# An antibody interface on the molybdopterin synthase sulfur carrier subunit

The starting design is an antibody Fv that sits across the strands, a short helix and the C-terminal tail of its target, the molybdopterin synthase sulfur carrier subunit from Pseudomonadota. All structures and outcomes here are computer predictions, with nothing measured in a lab.

Target: MIRILYFASLRERLGSDGETVSDAPGSVAALRAALAARGGDWQQAFAGDQRVLVAVNQEMADDASLLKDGDEVGFFPPVTGG

Starting design: VH: EVQLVESGPGLVQPSQSLSITCTVSGFSMNWVLFHWVRQSPGKGLEWLGVIWFNGSTEYNAAFISRLSITKDNSKSQVFFKMNSLQPNDTAVYYCDREDMRYDGERYWGQGTLVTVSA VL: DVLMTQSPLSLPVSLGDQASISCRSSQTVQDEDGYNYLEWYLQKPGQSPKLLIYKGSDRAYGVPDRFSGSGSGTDFTLKISRVEAEDLGVYYCFQILELPLTFGGGTKLEIK

Modelled complex:
């Protein structure tokens, strides 16, 4: 079970501050692909050329990063700010 | 309840270093950022820098050569250090907390006055 | 740096009046998704600044509905529909899109 957090303008764009995924994907890349497969705003955010940033358990991560049950995954828009 | 308390030296001699500790309570350190801001009559409010939940920092370029922000999550403390103080660095120094999980979650400490003698 | 210009610098009012405070940025503080990285703060005498408005228009928790924020991009307005004595102090706008984060110069709300 993975907890996902959407931060800053990504929260507004997706209409969600977060969600739980019961079947943990093996990696961040797999998670991005699963989110993008929903279509609509998710597809635009996660499948496009935009560089949505990711942190796993409060450490910055990349697509190769592995995921396990209990992980908390934060997604960030590519803009700076507070 | 959320609390942030800045503790600093009060008076600093010119060219010396300033160290301030922000001690925090009433919230989890997870996914929170700490900003440092100062307020002076001549320059108003100035943002100095931020430390991210992972310990990474961003500094105002005007201060980057003399500013260091660190933290110790286990002690619930954030540390501010600024070198080479001059009289125009006299200000009230604040820490503030931003919670990334929620919009509109910004809480400031009471601030601590730092005076740099002429 | 993004320059934040507030007007007026001082706003004398009678209790019960409407107050309106302007903040203009030298470049947009709105991202490509339409998110306004603009906050309003009130600093009462002897206190630290307290958040009133975020995203240009949303009230922070516990802020009375007589406070409203509006605007987008480079032009923002804070309105107080009926000024009460507890509203007196200095109001600041604050942009959080571009580093360094920058404040406006402040607007002092005071009794005339």
């Amino acid at each position: 079970m993975i907890r996902i957090l959407y931060f800053a303008s990504l929260r507004e764009r997706l209409g969600s501050d977060g969600e739980t995924v019961s079947d943990a994907p093996g990696s961040v890349a797999a998670l991005r692909a699963a989110l993008a497969a929903r279509g609509g705003d998710w597809q635009q955010a996660f499948a496009g050329d935009q560089r949505v940033l990711v942190a796993v358990n409060q450490e910055m991560a990349d697509d190769a990063s592995l995921l396990k049950d209990g992980d908390e995954v934060g997604f960030f828009p590519p803009v700076t700010g507070g | 309840e959320v609390q942030l308390v800045e503790s600093g030296p009060g008076l600093v001699q010119p060219s010396q270093s300033l160290s301030i500790t922000c001690t925090v309570s009433g919230f989890s350190m997870n996914w929170v950022l700490f900003h440092w801001v100062r307020q002076s009559p001549g320059k108003g409010l100035e943002w100095l820098g931020v430390i991210w939940f992972n310990g990474s920092t961003e500094y105002n370029a005007a201060f980057i050569s003399r500013l260091s922000i660190t933290k110790d999550n286990s002690k619930s403390q954030v540390f501010f250090k600024m070198n080479s103080l001059q009289p125009n660095d006299t200000a009230v120094y604040y820490c503030d907390r931003e919670d990334m999980r929620y919009d509109g979650e910004r809480y400031w400490g009471q601030g601590t006055l730092v005076t740099v003698s002429a | 740096d993004v320059l934040m210009t507030q007007s007026p610098l001082s706003l004398p009012v009678s209790l019960g009046d409407q107050a309106s405070i302007s903040c203009r940025s030298s470049q947009t503080v709105q991202d490509e998704d339409g998110y306004n990285y603009l906050e309003w703060y009130l600093q009462k005498p002897g206190q630290s600044p307290k958040l009133l408005i975020y995203k240009g228009s949303d009230r922070a928790y516990g802020v009375p509905d007589r406070f409203s924020g509006s605007g987008s991009g480079t032009d923002f307005t804070l309105k107080i529909s009926r000024v009460e004595a507890e509203d007196l102090g200095v109001y600041y706008c604050f942009q959080i899109l571009e580093l360094p984060l920058t404040f406006g110069g402040g607007t002092k709300l005071e009794i005339k």

Numbering is sequential along each chain. H: and L: mark the antibody's heavy and light chains, and residues without a prefix belong to the target.

H:W31 lies against L5, F7, A55, Q58, E72 and G74, with H:F53 and H:M100 nearby on F76. At the helix, H:D103 pairs with R11, L:D33 pairs with R13, and L:Y35 rests on A8, S9 and E12. Each variant is built from and compared with the parent, the best design so far.

## The helix and its surroundings

L:Y35->Q + L:I96->V is a poorer predicted binder. Glutamine only grazes S9 and E12, where the tyrosine ring offered a broad surface, and valine gives up a faint contact with the tail. Hydrogen bonds to Q58 and S9 also disappear elsewhere. The lost ring is a plausible cause, though it is not tested alone.

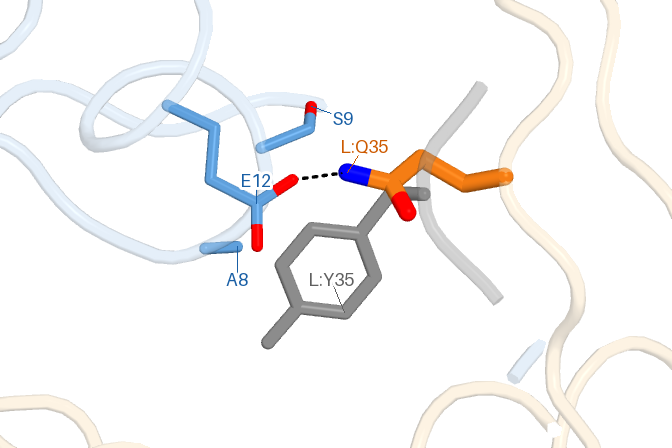
L:Y35->Q beside A8, S9 and E12, with the old side chain gray, the new one orange and target residues blue. Here and below, any dashes link polar atoms that lie close in one sampled model; a bond that most other predictions lack is treated as absent in the text.

L:D33->R + L:Y37->R is predicted to weaken binding greatly. In the parent, L:D33 forms a salt bridge with R13, while L:Y37 hydrogen-bonds to S9 and touches V79. The variant cannot be placed reliably, so repulsion between the new arginines and R13 is only an inference.

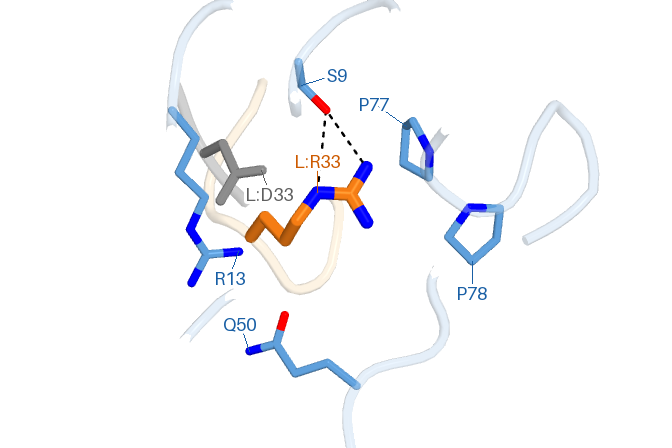
L:D33->R with S9, R13 and Q50.

H:L33->T + L:D31->R + L:L97->S is far less likely to bind, by the model, and has no dependable pose. Arginine replaces an aspartate that hydrogen-bonds to S9, again bringing positive charge toward the helix. Either leucine could also matter: H:L33 brushes G82, and L:L97 has a backbone hydrogen bond with T80.

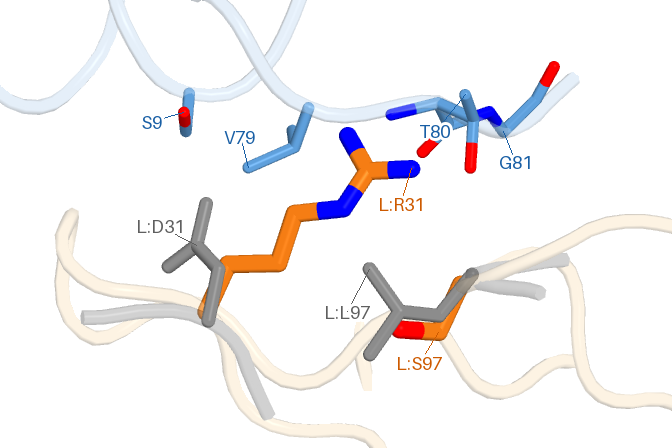
L:D31->R + L:L97->S laid onto the parent's pose, with S9, V79, T80 and G81.

H:M100->Y + L:Y35->V is predicted to be severely damaging. The parent's methionine lies on F7 and F76, and its tyrosine covers the start of the helix. A rigid ring may not fit where methionine bends, and valine may be too short to replace tyrosine, but the modelled complex is too uncertain to tell.

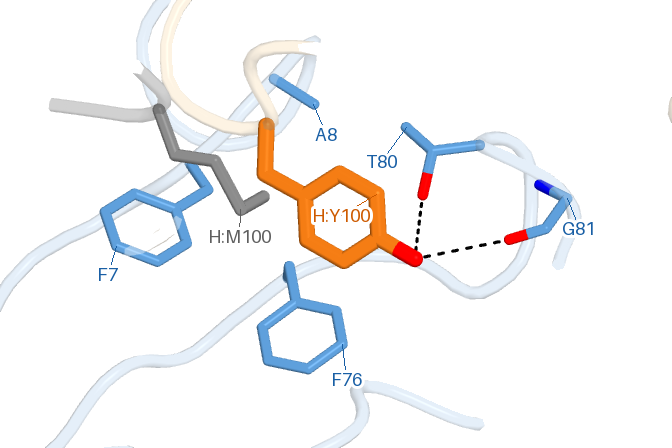
H:M100->Y among F7, A8 and F76.

H:N54->S + L:Y35->H is a better predicted binder and becomes the parent. Histidine covers less of the target than tyrosine but adds a hydrogen bond to E12, while serine, like asparagine, only skims Q58 and M60. Elsewhere H:R101 gains contact with F7, and hydrogen bonds from H:N30 and L:Y37 drop out. A compact polar ring may suit E12, although the two substitutions share the credit.

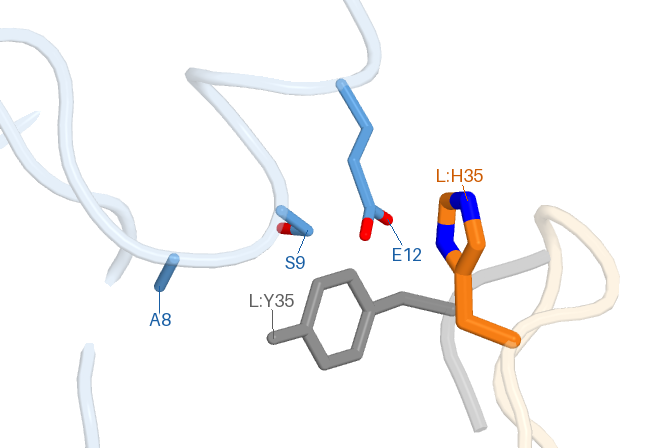
L:Y35->H beside A8, S9 and E12.

## The strand face and its rim

With H:W31->A + H:F53->Q + H:M100->V, predicted binding weakens sharply and no reliable pose remains. The three original side chains cover the largely hydrophobic surface around L5, F7, A55 and F76. Smaller or more polar replacements probably leave it poorly covered, and alanine cannot reproduce tryptophan's hydrogen bond to E72.

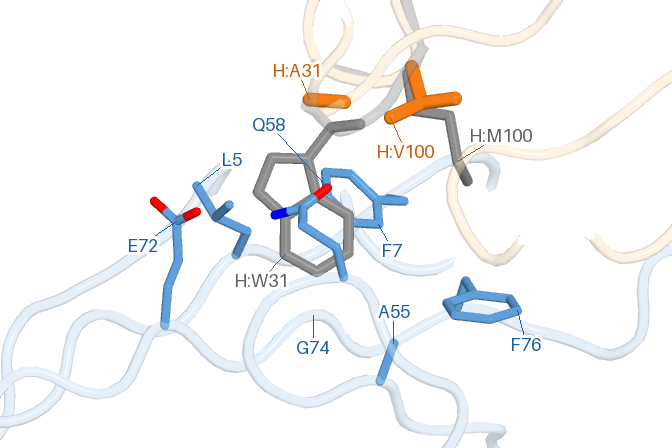
H:W31->A + H:M100->V laid onto the parent's pose, with L5, F7, A55, E72 and F76.

H:S54->N + L:L97->T is a much poorer predicted binder, with an uncertain placement. The parent's contacts do not explain this: H:S54 is peripheral, and L:L97 now has no steady target contact. Since the starting design accommodates H:N54, suspicion leans toward the loss of leucine.

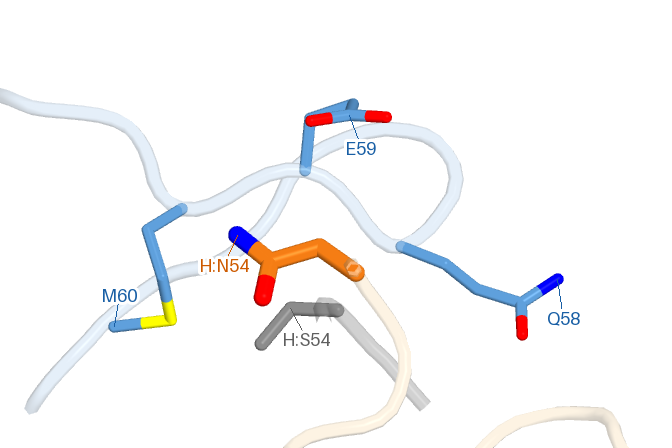
H:S54->N near Q58, E59 and M60.

The model makes H:W31->I + H:W52->D far less likely to bind and cannot settle on a pose. Isoleucine lacks the flat ring and hydrogen-bond donor that H:W31 presents to the strands, while aspartate puts a charge where H:W52 meets F76. Both substitutions plausibly cost hydrophobic contact.

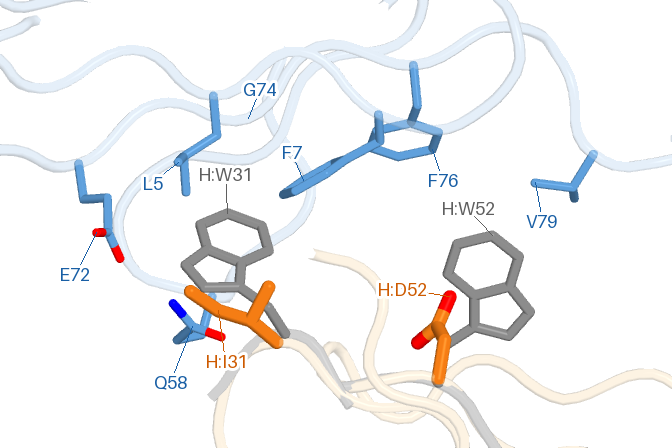
H:W31->I + H:W52->D laid onto the parent's pose, with L5, F7, E72 and F76.

H:W52->Y + L:L97->V is predicted to weaken binding. Tyrosine trades the contact with F76 for a hydrogen bond to the V79 backbone, and valine just reaches T80. L:H35 gains contact with R13 but loses its bond to E12. The new interactions apparently do not repay the losses.

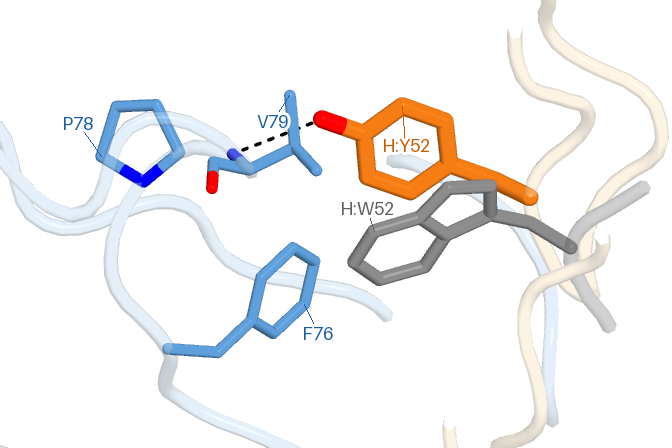
H:W52->Y with F76, P78 and V79.

## The third heavy-chain loop and the target's tail

H:S54->D + H:R101->E + L:H35->Y is predicted to be tolerated, with no real gain, so the parent stays. H:D54 remains peripheral, and H:E101 keeps the contact with F7 while adding a backbone hydrogen bond with R11. Tyrosine gives up histidine's bond to E12, and L:D31 regains one to S9. Gains and losses may cancel.

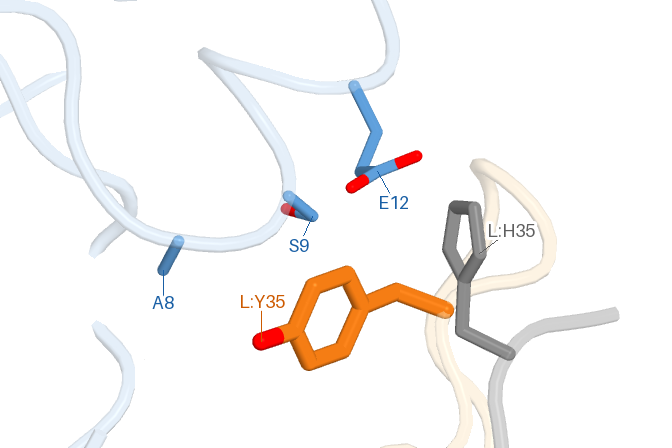
L:H35->Y beside A8, S9 and E12.

H:D103->L + L:L97->I is less likely to bind, by the model. Leucine settles against A8 and S9 at the cost of the R11 salt bridge, and isoleucine only brushes G81. New hydrogen bonds form with A8 and Q50, but those from H:M100 to R11 and L:H35 to E12 vanish. This suggests a poorer fit along the helix.

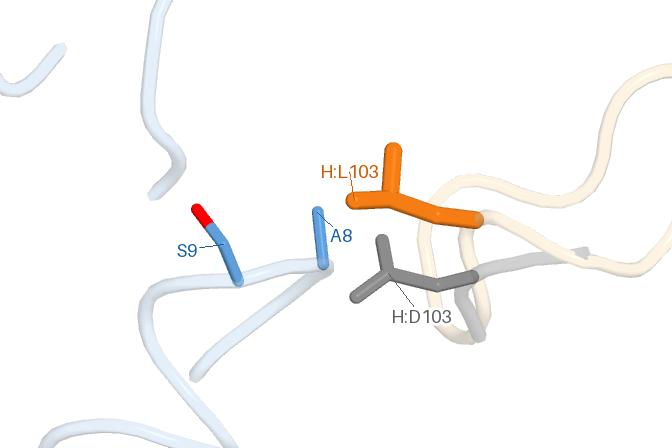
H:D103->L near A8 and S9, with the parent laid onto the variant's pose.

H:S56->A + L:L99->I leaves predicted binding about the same and is not kept. Alanine loses a marginal contact with M60, while isoleucine rests on G81 where leucine grazed T80. These modest changes at the edge seem to matter little.

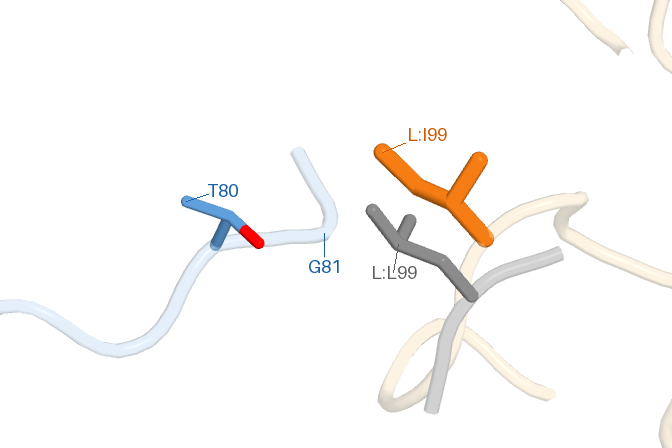
L:L99->I beside T80 and G81.

H:E98->D + H:R101->E + L:L99->N is predicted to strengthen binding, and all three substitutions carry forward. H:E101 again lies on F7 and adds the backbone hydrogen bond with R11, this time with L:H35 retained. H:D98 picks up light contact with G81 and G82, and L:N99 has no steady partner. Replacing a positive charge with a negative one near R11 may help, though its contribution is not isolated.

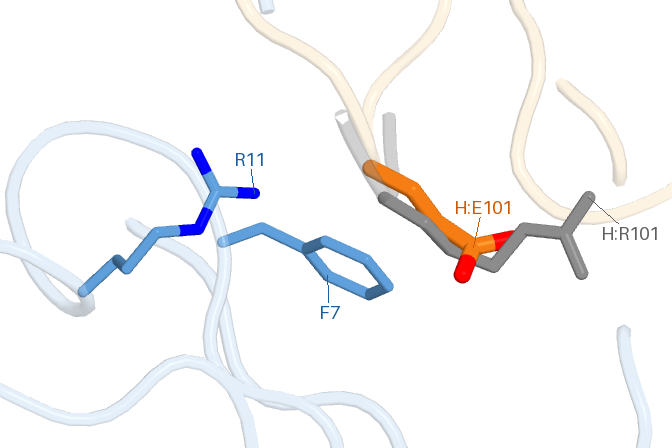
H:R101->E with F7 and R11.

H:D99->S + H:D103->K is a poorer predicted binder than this new parent. Lysine replaces the salt bridge to R11 with a like charge close by, and serine scarcely reaches F7. Despite new contacts with A8 and R11, the loop loses the packing of H:M100 on F76 and H:E101 on F7. Repulsion in this pose could contribute, as could a role for H:D99 in shaping the loop.

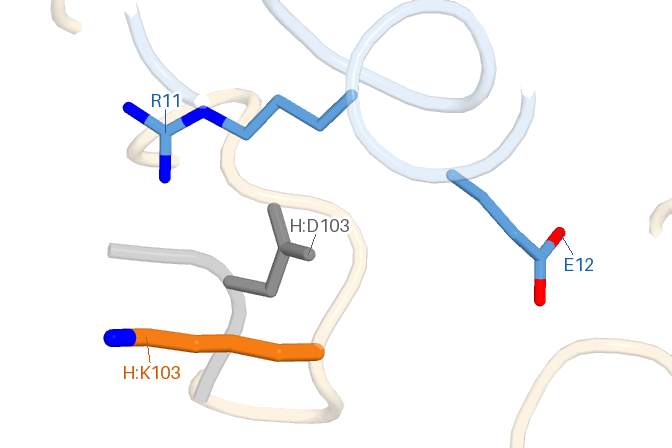
H:D103->K near R11 and E12.

H:W31->H + H:M100->V is predicted to be highly damaging, leaving no trustworthy pose. Histidine is aromatic and can donate a hydrogen bond, but it is smaller and more polar than tryptophan. Valine lacks methionine's reach toward F7 and F76. Even with H:F53 intact, the strands appear to need at least one of the two larger side chains.

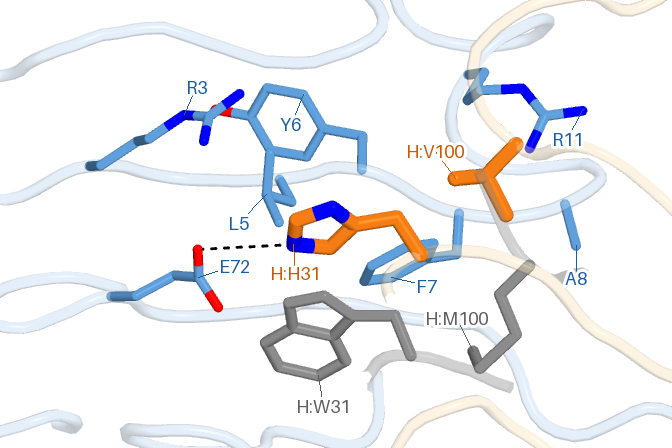
H:W31->H + H:M100->V with L5, F7, R11 and E72.

H:Y102->K + H:D103->K is predicted to be advantageous and becomes the parent. Here H:K103 gives up the R11 salt bridge and hydrogen-bonds to the backbone of G81 and G82, while neither residue at H:102 has a steady target contact. Packing grows at L5, A8 and S9, although H:M100 loses its bond with R11 and L:K55 its packing on E12.

Lysine's long, positive side chain suits the exposed oxygens at a chain's end. The same substitution sits near R11 when paired with H:D99->S, so its value probably depends on where the surrounding loop points it.

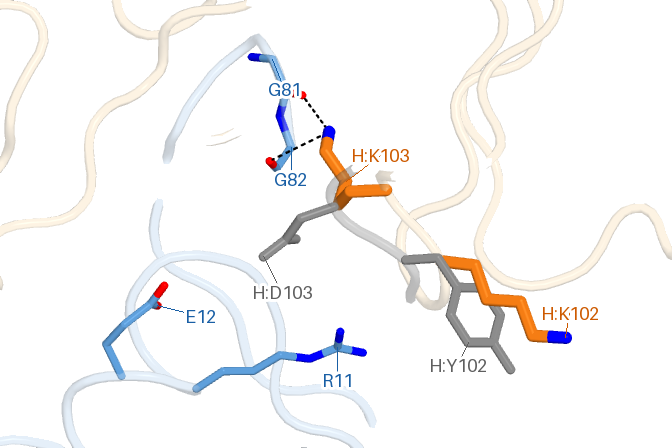
H:Y102->K + H:D103->K with R11, E12, G81 and G82.

H:D98->E + H:E101->L + L:H35->Y is far less likely to bind, by the model. Leucine preserves contact with L5, F7 and R11 but cannot make the salt bridge that H:E101 has with R3 in this parent. Tyrosine forfeits the hydrogen bond to E12. The longer H:E98 reaches G81 and G82 as H:K103 loses its bond to G81. Together, these polar losses may outweigh the added packing.

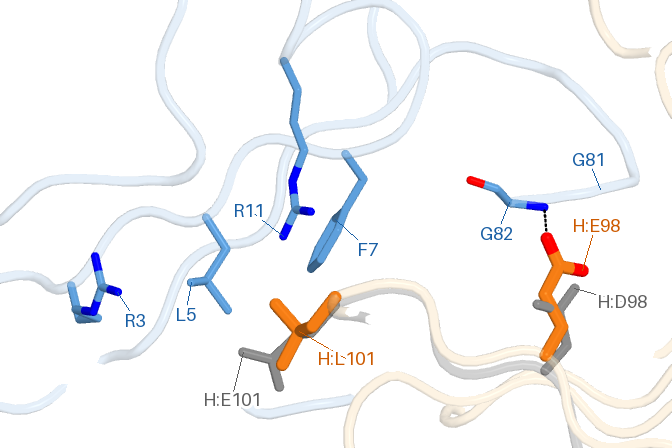
H:D98->E + H:E101->L with R3, L5, F7, R11, G81 and G82.

Predicted binding weakens steeply with H:L33->H + H:D98->T. Both original residues only skim the tail, and neither replacement makes steady contact. The clearer losses lie elsewhere: H:S54 leaves M60, H:E101 leaves L5, and H:K103 loses its bond to G81. One or both positions may help hold the neighbouring loops in place.

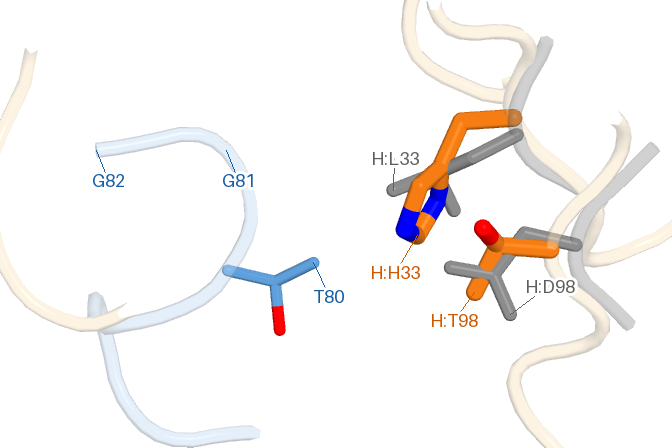
H:L33->H + H:D98->T near T80, G81 and G82.

## The whole interface

The best design carries H:N54->S + H:E98->D + H:R101->E + H:Y102->K + H:D103->K + L:Y35->H + L:L99->N. It is a far better predicted binder than the starting design, and its interface is modelled with confidence.

Final design: VH: EVQLVESGPGLVQPSQSLSITCTVSGFSMNWVLFHWVRQSPGKGLEWLGVIWFSGSTEYNAAFISRLSITKDNSKSQVFFKMNSLQPNDTAVYYCDRDDMEKKGERYWGQGTLVTVSA VL: DVLMTQSPLSLPVSLGDQASISCRSSQTVQDEDGHNYLEWYLQKPGQSPKLLIYKGSDRAYGVPDRFSGSGSGTDFTLKISRVEAEDLGVYYCFQILENPLTFGGGTKLEIK

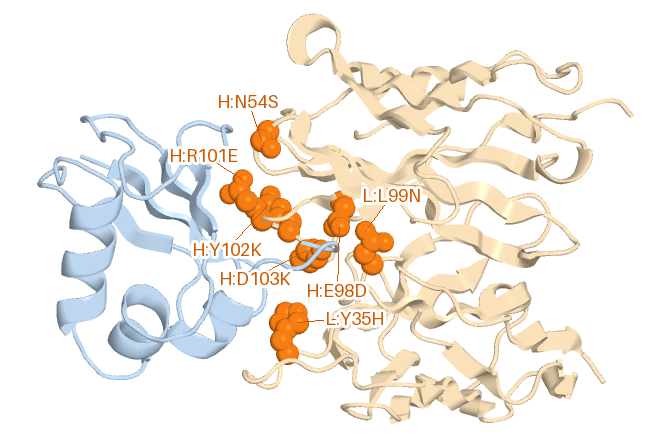
The final complex, with the target pale blue, the binder pale orange and side chains that differ from the start as orange spheres.

On the strands, the predictions favor large hydrophobic side chains: H:W31 across L5, F7 and G74 with a hydrogen bond to E72, and H:W52, H:F53 and H:M100 around F76. Every variant that alters this group fares worse, although each carries more than one substitution.

Around that core, they favor well-matched polar partners. Acidic H:E101 faces R3, L:D31 and L:D33 meet S9 and R13, and the ring of L:Y37 lies against V79 while the residue also bonds to S9. L:H35 supplies both a ring and a hydrogen bond at E12. At the tail, H:K103 suits the backbone of G81 and G82 in a loop that also holds H:D98, H:D99 and H:K102.

The predictions argue against shrinking the hydrophobic core, adding arginines opposite the helix, or trading charged partners for packing alone. They also counsel care at H:L33, H:D98 and L:L97, where sparse contact with the target is no guarantee that a residue can be replaced freely.